User: The target is a polyketide cyclase from Amycolatopsis, with this sequence: MTVFLAGPGVTLTLTDLDASEGDLVYFTARAEGNGLAASASVMTLHGDGLGPFTAGLERDFRGWSGERVWQSARADLGLRATHHGRAVELAWTLQGREPIHDETRPWAVTVRTFVTPGEELRTFGAEVAEFLAT

The starting design is a 75-residue minibinder: GKEEQIEATVGALEDKRAANTARKLFKKFIKANKGHKDAPKYKKAVSLWEQVEKAEKEGDPKVKDLVVELMLVVI

This is the structural model for those sequences.
Amino acid sequence: MTVFLAGPGVTLTLTDLDASEGDLVYFTARAEGNGLAASASVMTLHGDGLGPFTAGLERDFRGWSGERVWQSARADLGLRATHHGRAVELAWTLQGREPIHDETRPWAVTVRTFVTPGEELRTFGAEVAEFLAT
Amino acid sequence: GKEEQIEATVGALEDKRAANTARKLFKKFIKANKGHKDAPKYKKAVSLWEQVEKAEKEGDPKVKDLVVELMLVVI
Repeated sequence: MTVFLAGPGVTLTLTDLDASEGDLVYFTARAEGNGLAASASVMTLHGDGLGPFTAGLERDFRGWSGERVWQSARADLGLRATHHGRAVELAWTLQGREPIHDETRPWAVTVRTFVTPGEELRTFGAEVAEFLAT
Repeated sequence: GKEEQIEATVGALEDKRAANTARKLFKKFIKANKGHKDAPKYKKAVSLWEQVEKAEKEGDPKVKDLVVELMLVVI
């Protein structure tokens, strides 16, 4: 199962869900574009509420003010959702990790993907729920 | 934030599950950092894991607090 999103010149995928380690659920987030290729291993505790978060966006398809923000427990992946009226912007931040070194992450990448508030947002919410249930 | 999220999730687990989750994260951290055994963060992780093991074996009520401390070091 793969969740796929696109923006101008970029793609974002969630793939390779691994629920084999009890309460720890891992997956890969991959951002690709012209001159860009980044991936992060995302560690979560039971998905860190990503499913409920995206279901909430779907419920509020008519609009919301400001940003709605989600991030995984160790911030490997973050999502900022903004409703622009005719489109929902999903801004994904992936962060590299060097746990033995101090608090600084070696890199971070933000890519912007877009879905329509109706059909595509509904599809996105359903795909995230299905992906995390795998 | 991150610390509060981890505390809430660990608090919802039984002590045995919390310790098992910490063990898995500790093992991944140690494996990834074998060449860094002298690093303060590596030594801290080893010390906290030993405390988690002891607390679990003795039924010490602080086991979840130790799990949170260890997770904040190794994740």

Where does it sit on the target?

Expert: It is modelled against strands carrying target L24, Y26, M43 and L45, and against loops that include the acidic E21 and D23 and the nonpolar P99 and I100. All structures and binding outcomes here are computed predictions, not measurements.

User: True or false: the F29Q mutant would outperform the starting design in binding the target.

Expert: False, it is predicted to underperform by a wide margin. Binder F29, in helix 2, rests against target P99 and I100, and with glutamine the binder cannot be placed reliably. That nonpolar loop probably needs a hydrophobic partner. F29 stays.

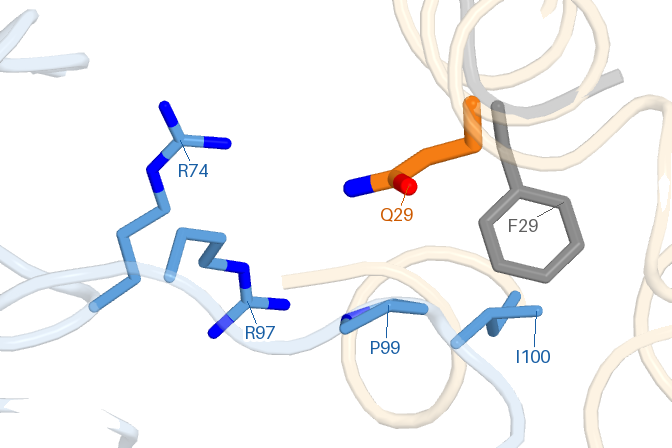
F29Q near target P99 and I100, with the old side chain gray, the new one orange and target residues blue. The close-ups each come from a single predicted structure, whose polar contacts are dashed; a bond that most other predictions lack is treated as absent in the text.

User: Say what K28L does to the interaction with the target.

Expert: It loosens the predicted interaction. Binder K28, in helix 2, forms a salt bridge with target E21 and leans on Y26, whereas leucine only grazes Y26. Binder K24 gains a bridge to E21, but binder M71 and V74 lose contacts. Leucine may suit these polar surroundings poorly, and it is dropped.

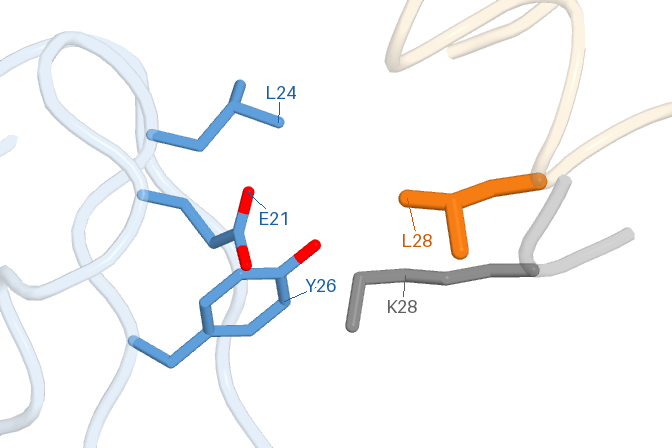
K28L with target E21, L24 and Y26.

User: Will T9F let the binder engage the target more strongly?

Expert: Yes, more strongly, by prediction. Binder T9, in helix 1, touches only target L45, while phenylalanine also reaches D23 and H46. The ring's broader coverage seems to outweigh the contacts lost at binder K24 and M71. T9F enters the working design.

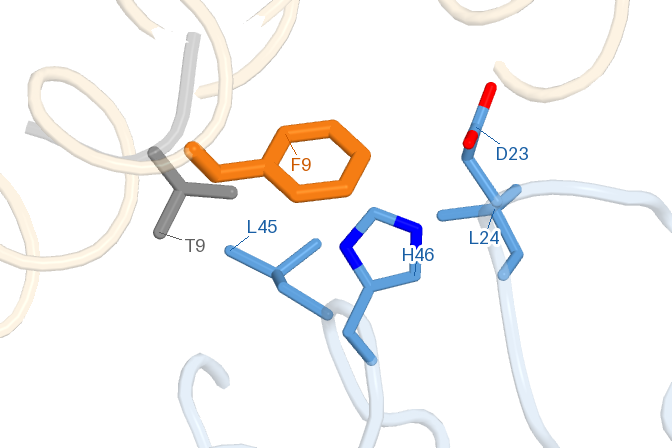
T9F with target D23, L24, L45 and H46.

User: True or false: the K28R mutant would outperform the working design.

Expert: True, it is expected to bind better. Arginine keeps lysine's salt bridge to target E21 and its contact with Y26, and adds a hydrogen bond to Y26. Its broad guanidinium group plausibly serves both partners at once. K28R is carried forward alongside T9F.

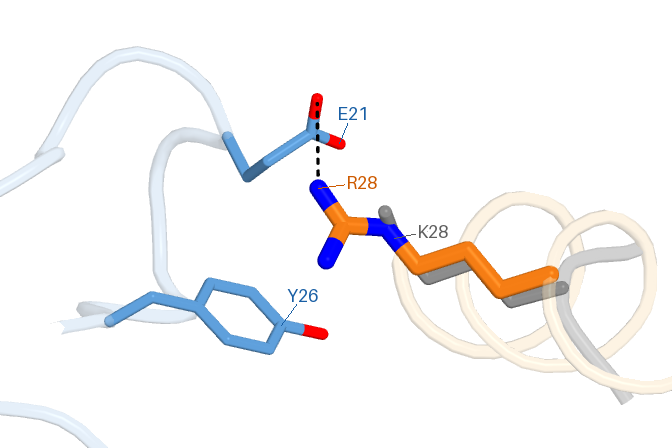
K28R beside target E21 and Y26.

User: Say what T21S does to the interaction.

Expert: It tightens the modelled interaction. Both residues touch target L24 from helix 2, and binder R28 and K41 lose some packing against target E21 and D102, respectively. The contacts do not explain the gain, though removing a methyl group may ease a close fit. T21S joins the working design.

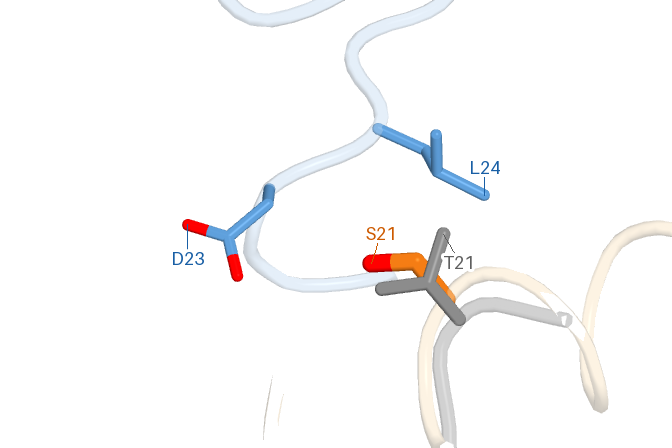
T21S beside target D23 and L24.

User: Will S21L let the binder engage more strongly?

Expert: No, far less strongly in the prediction. Leucine meets target L24 as serine does, but binder F9 loses L24 and binder L13 loses target D23, even as binder K24 gains a bridge to target E21. The larger side chain may wedge its neighbours away. S21 stays.

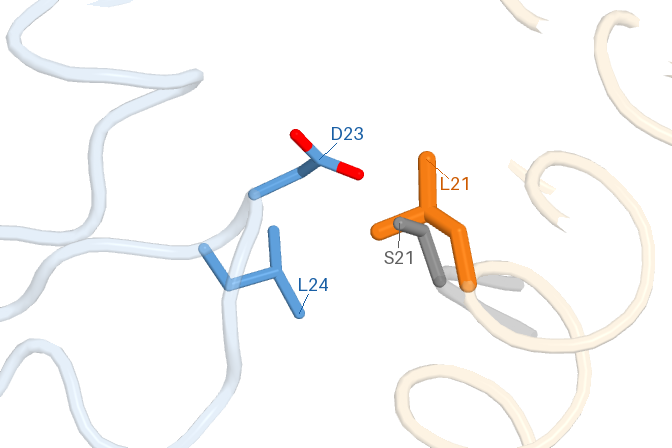
S21L beside target D23 and L24.

User: True or false: R28N would bind better than the working design.

Expert: False, the two are predicted to tie. Asparagine gives up the salt bridge to target E21 and the hydrogen bond to Y26, which it merely brushes. Binder K24 now bridges to E21, and binder L25 reaches target M43, which may compensate. Arginine's bonds therefore look dispensable, but the working design retains R28.

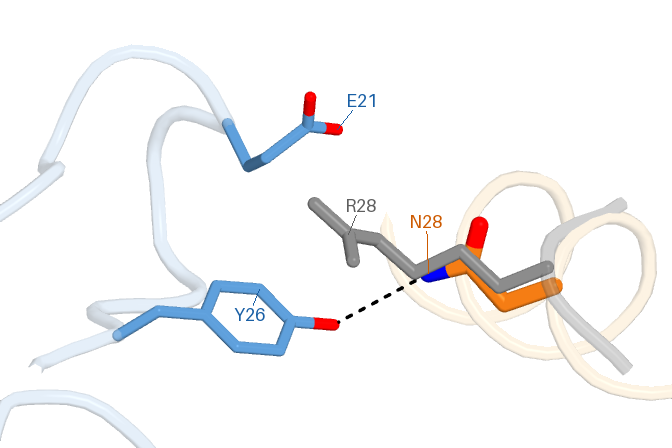
R28N with target E21 and Y26.

User: What does F9Y do to the interaction?

Expert: It loosens the computed interaction greatly. Binder F9 by now touches target D23, L24, L45 and H46. Tyrosine gains a hydrogen bond to D23 but loses L24 and H46, and binder L13 and S21 also lose contacts. Accommodating the hydroxyl probably displaces the ring, so a new hydrogen bond can come at a net cost. F9 is kept.

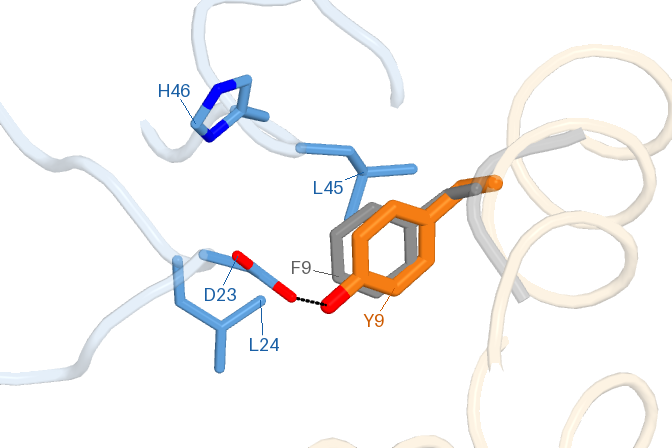
F9Y among target D23, L24, L45 and H46.

User: Will M71F give the binder a stronger hold?

Expert: No, a much weaker one is predicted. Binder M71, in helix 4, lies against target L45, and the mutant has no dependable placement. A rigid ring may not fit where flexible methionine does, though there are no new contacts to confirm this. M71 remains.

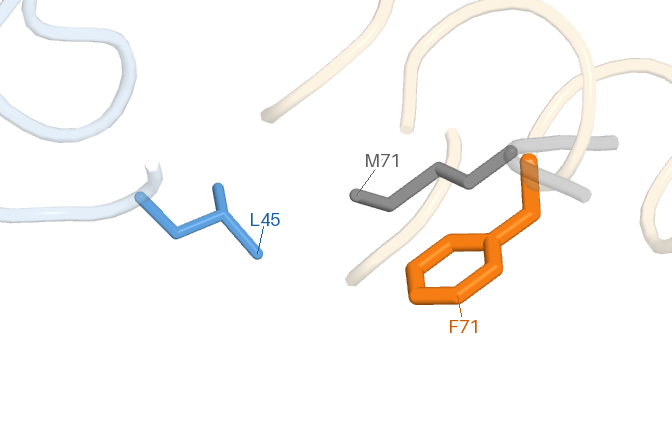
M71F next to target L45.

User: True or false: the K2V mutant would outperform the working design.

Expert: False, it is expected to underperform. In the working design, binder K2 in helix 1 forms a salt bridge with target D102. Valine, short and uncharged, only skims target A73. Losing the charge pair is the likely cost, and K2 stays.

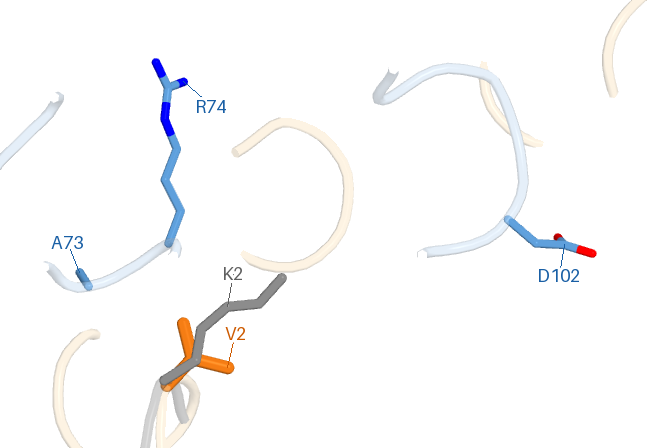
K2V with target A73, R74 and D102.

User: Say what Q5A does to the interaction.

Expert: It loosens it, according to the prediction. Binder Q5, in helix 1, hydrogen-bonds to the backbone of target Q71 and rests on A73. Alanine makes only glancing contact with target L45 and A73, suggesting that glutamine's reach and polar tip are useful here. The replacement is not kept.

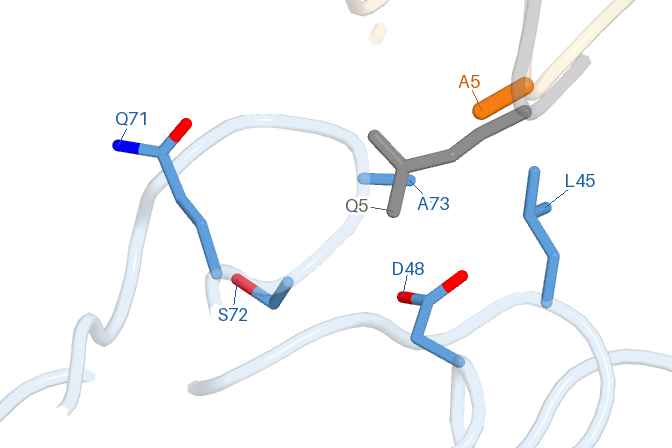
Q5A near target L45, Q71 and A73.

User: Will Y42W let the binder engage more strongly?

Expert: No, far less strongly, as modelled. Binder Y42, in helix 3, hardly reaches target I100, yet tryptophan leaves the complex without a trustworthy arrangement. So faint a contact does not explain the drop; perhaps the larger ring disturbs the binder's own packing. Y42 is retained.

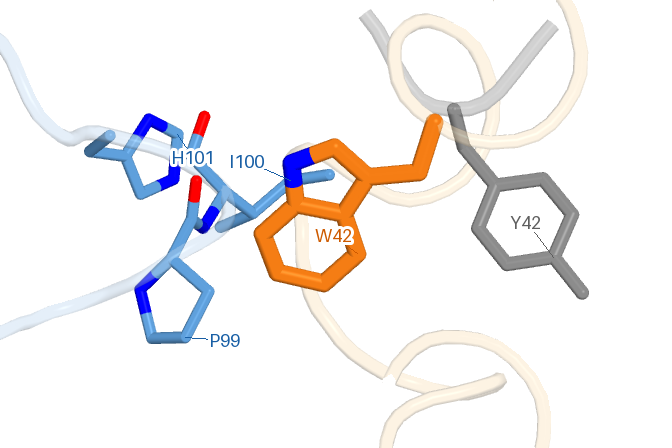
Y42W laid onto the earlier design's pose, near target P99, I100 and H101.

User: True or false: K2Y would beat the working design at binding.

Expert: False, it is predicted to fall far short. Tyrosine lies along target A73, R74 and A75 but forfeits lysine's salt bridge to D102. As with valine, the missing charge probably matters, and added surface contact does not make up for it. Lysine stays.

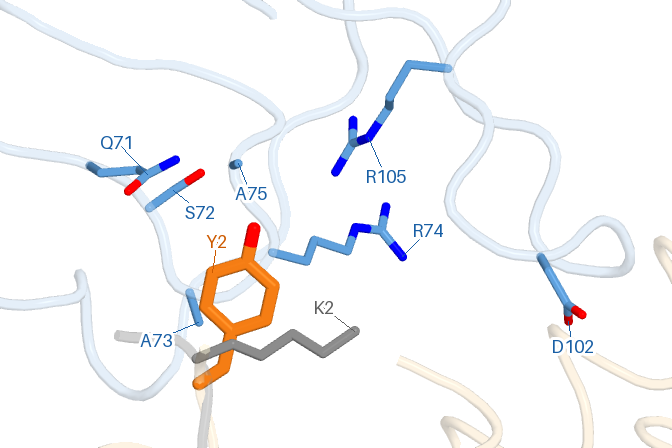
K2Y with target A73, R74, A75 and D102.

User: What does S21V do to the interaction?

Expert: It loosens the predicted interaction. Valine keeps serine's contact with target L24 and adds D23, but binder F9 loses L24 and binder L13 loses D23. Leucine causes the same losses, which supports the idea that this position has little room. The working design keeps serine.

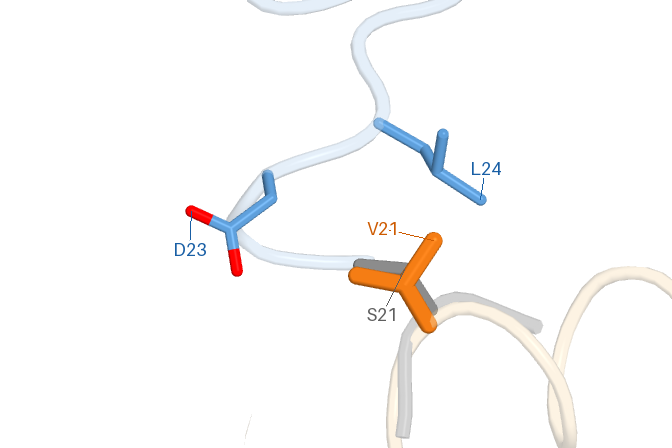
S21V beside target D23 and L24.

User: Will I75Y make the binder engage more strongly?

Expert: No, it is expected to engage much less strongly. Binder I75, at the chain's end, nestles against target M43 and R74 while its backbone hydrogen-bonds to R97. Tyrosine keeps these, reaches target L45 and A73, and bonds to the M43 backbone. However, binder V74 loses its backbone bond to R97, so the ring may pull the terminus out of position. I75 stays.

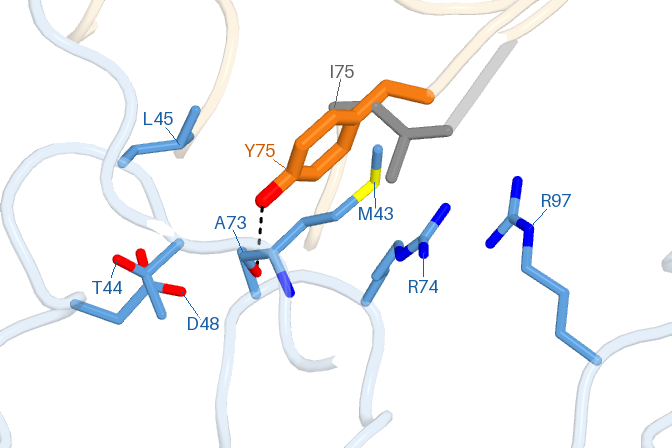
I75Y among target M43, L45, A73, R74 and R97.

User: True or false: the F9H mutant would outperform the working design.

Expert: False, its computed binding is far worse. Histidine retains phenylalanine's contacts with target D23 and L45 but loses L24 and H46. Binder I6 gains L45, while binder S21 and V74 lose contacts. Together with tyrosine, this suggests that the patch prefers a wholly nonpolar ring. F9 remains.

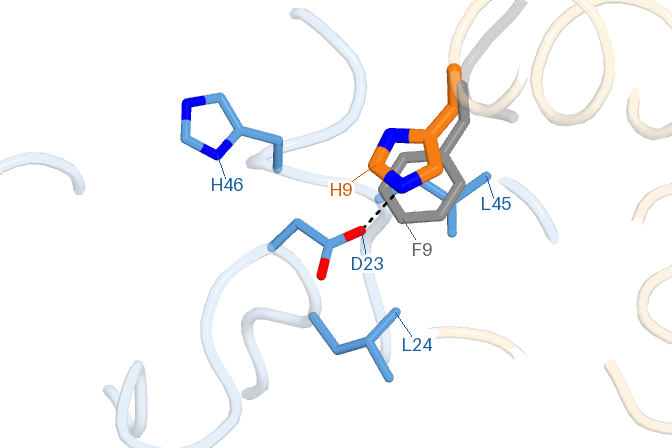
F9H among target D23, L24, L45 and H46.

User: Say what I6W does to the interaction.

Expert: It sharply loosens the modelled interaction. Binder I6, in helix 1, just brushes target L45, whereas tryptophan spreads over M43, L45 and A73. Meanwhile binder F9, S21 and I75 lose target H46, L24 and M43, respectively. The bulky ring apparently gains its contacts at the expense of other residues, and it is not adopted.

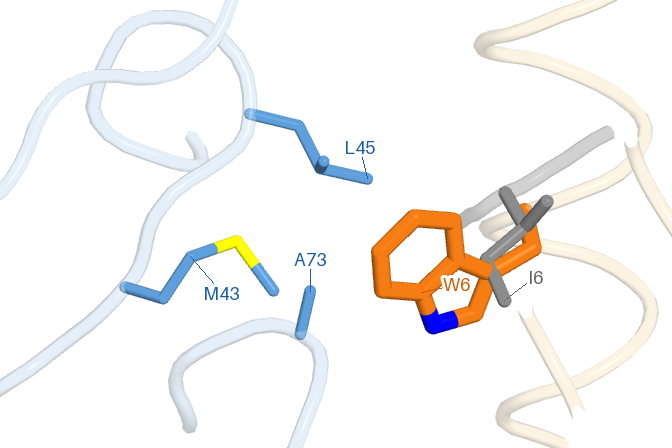
I6W with target M43, L45 and A73.

User: Will K24Y let the binder engage the target more strongly?

Expert: No, far less strongly, by prediction. Binder K24, in helix 2, lies against target E21 and hydrogen-bonds to its backbone. In the mutant the binder shifts, and tyrosine meets target A73 instead. Binder R28 loses its bonds to target E21 and Y26, and binder F9 loses target H46. Lysine probably helps set the binder's orientation, and it stays.

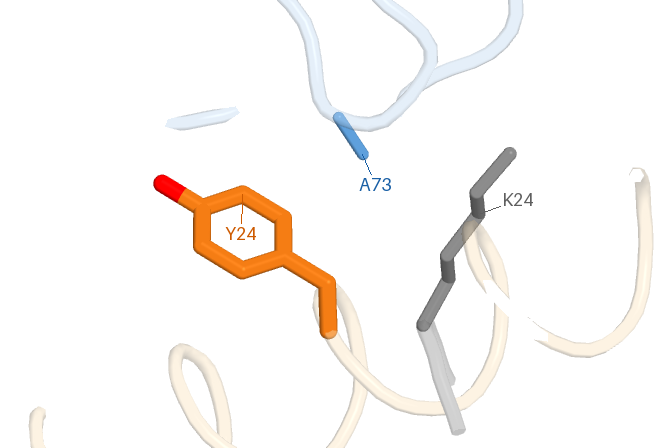
K24Y near target A73, with the old binder laid onto the new pose.

User: Which design comes out best overall?

Expert: The one carrying T9F, T21S and K28R, which is predicted to bind far better than the start and has a confidently modelled interface. Its sequence is: GKEEQIEAFVGALEDKRAANSARKLFKRFIKANKGHKDAPKYKKAVSLWEQVEKAEKEGDPKVKDLVVELMLVVI

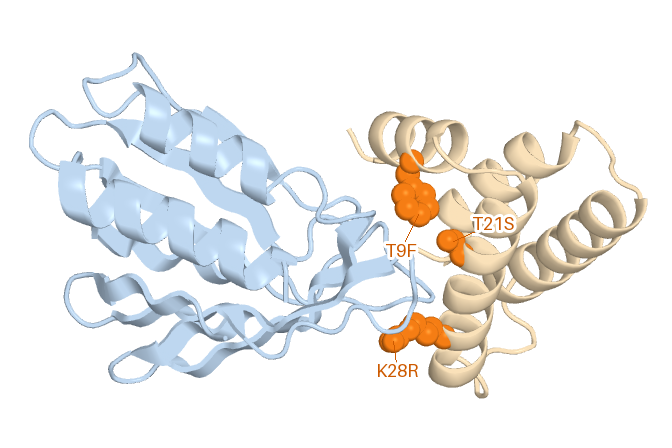
The whole final complex, with the target pale blue, the binder pale orange and the side chains that differ from the start as orange spheres.

User: What does this target want from a binder?

Expert: The predictions favor hydrophobic side chains of the right size and shape: binder F9 across target D23, L24, L45 and H46, binder F29 against target P99 and I100, binder M71 on target L45, and binder I75 by target M43 and R74. At binder position 21, facing target L24, small serine does best.

They also favor long polar side chains around those contacts: binder K2 paired with target D102, binder Q5 reaching the backbone of target Q71, and binder K24 reaching that of target E21. At binder position 28, arginine improves on lysine, although asparagine does about as well as arginine.

The predictions argue against polar replacements at binder positions 9 and 29, leucine at 28, trimming Q5 to alanine, and giving up the lysines at 2 and 24. They also disfavor extra bulk at 6, 21, 42, 71 and 75. A larger side chain can touch more of the target while costing other residues their contacts, so each replacement is best judged across the whole interface.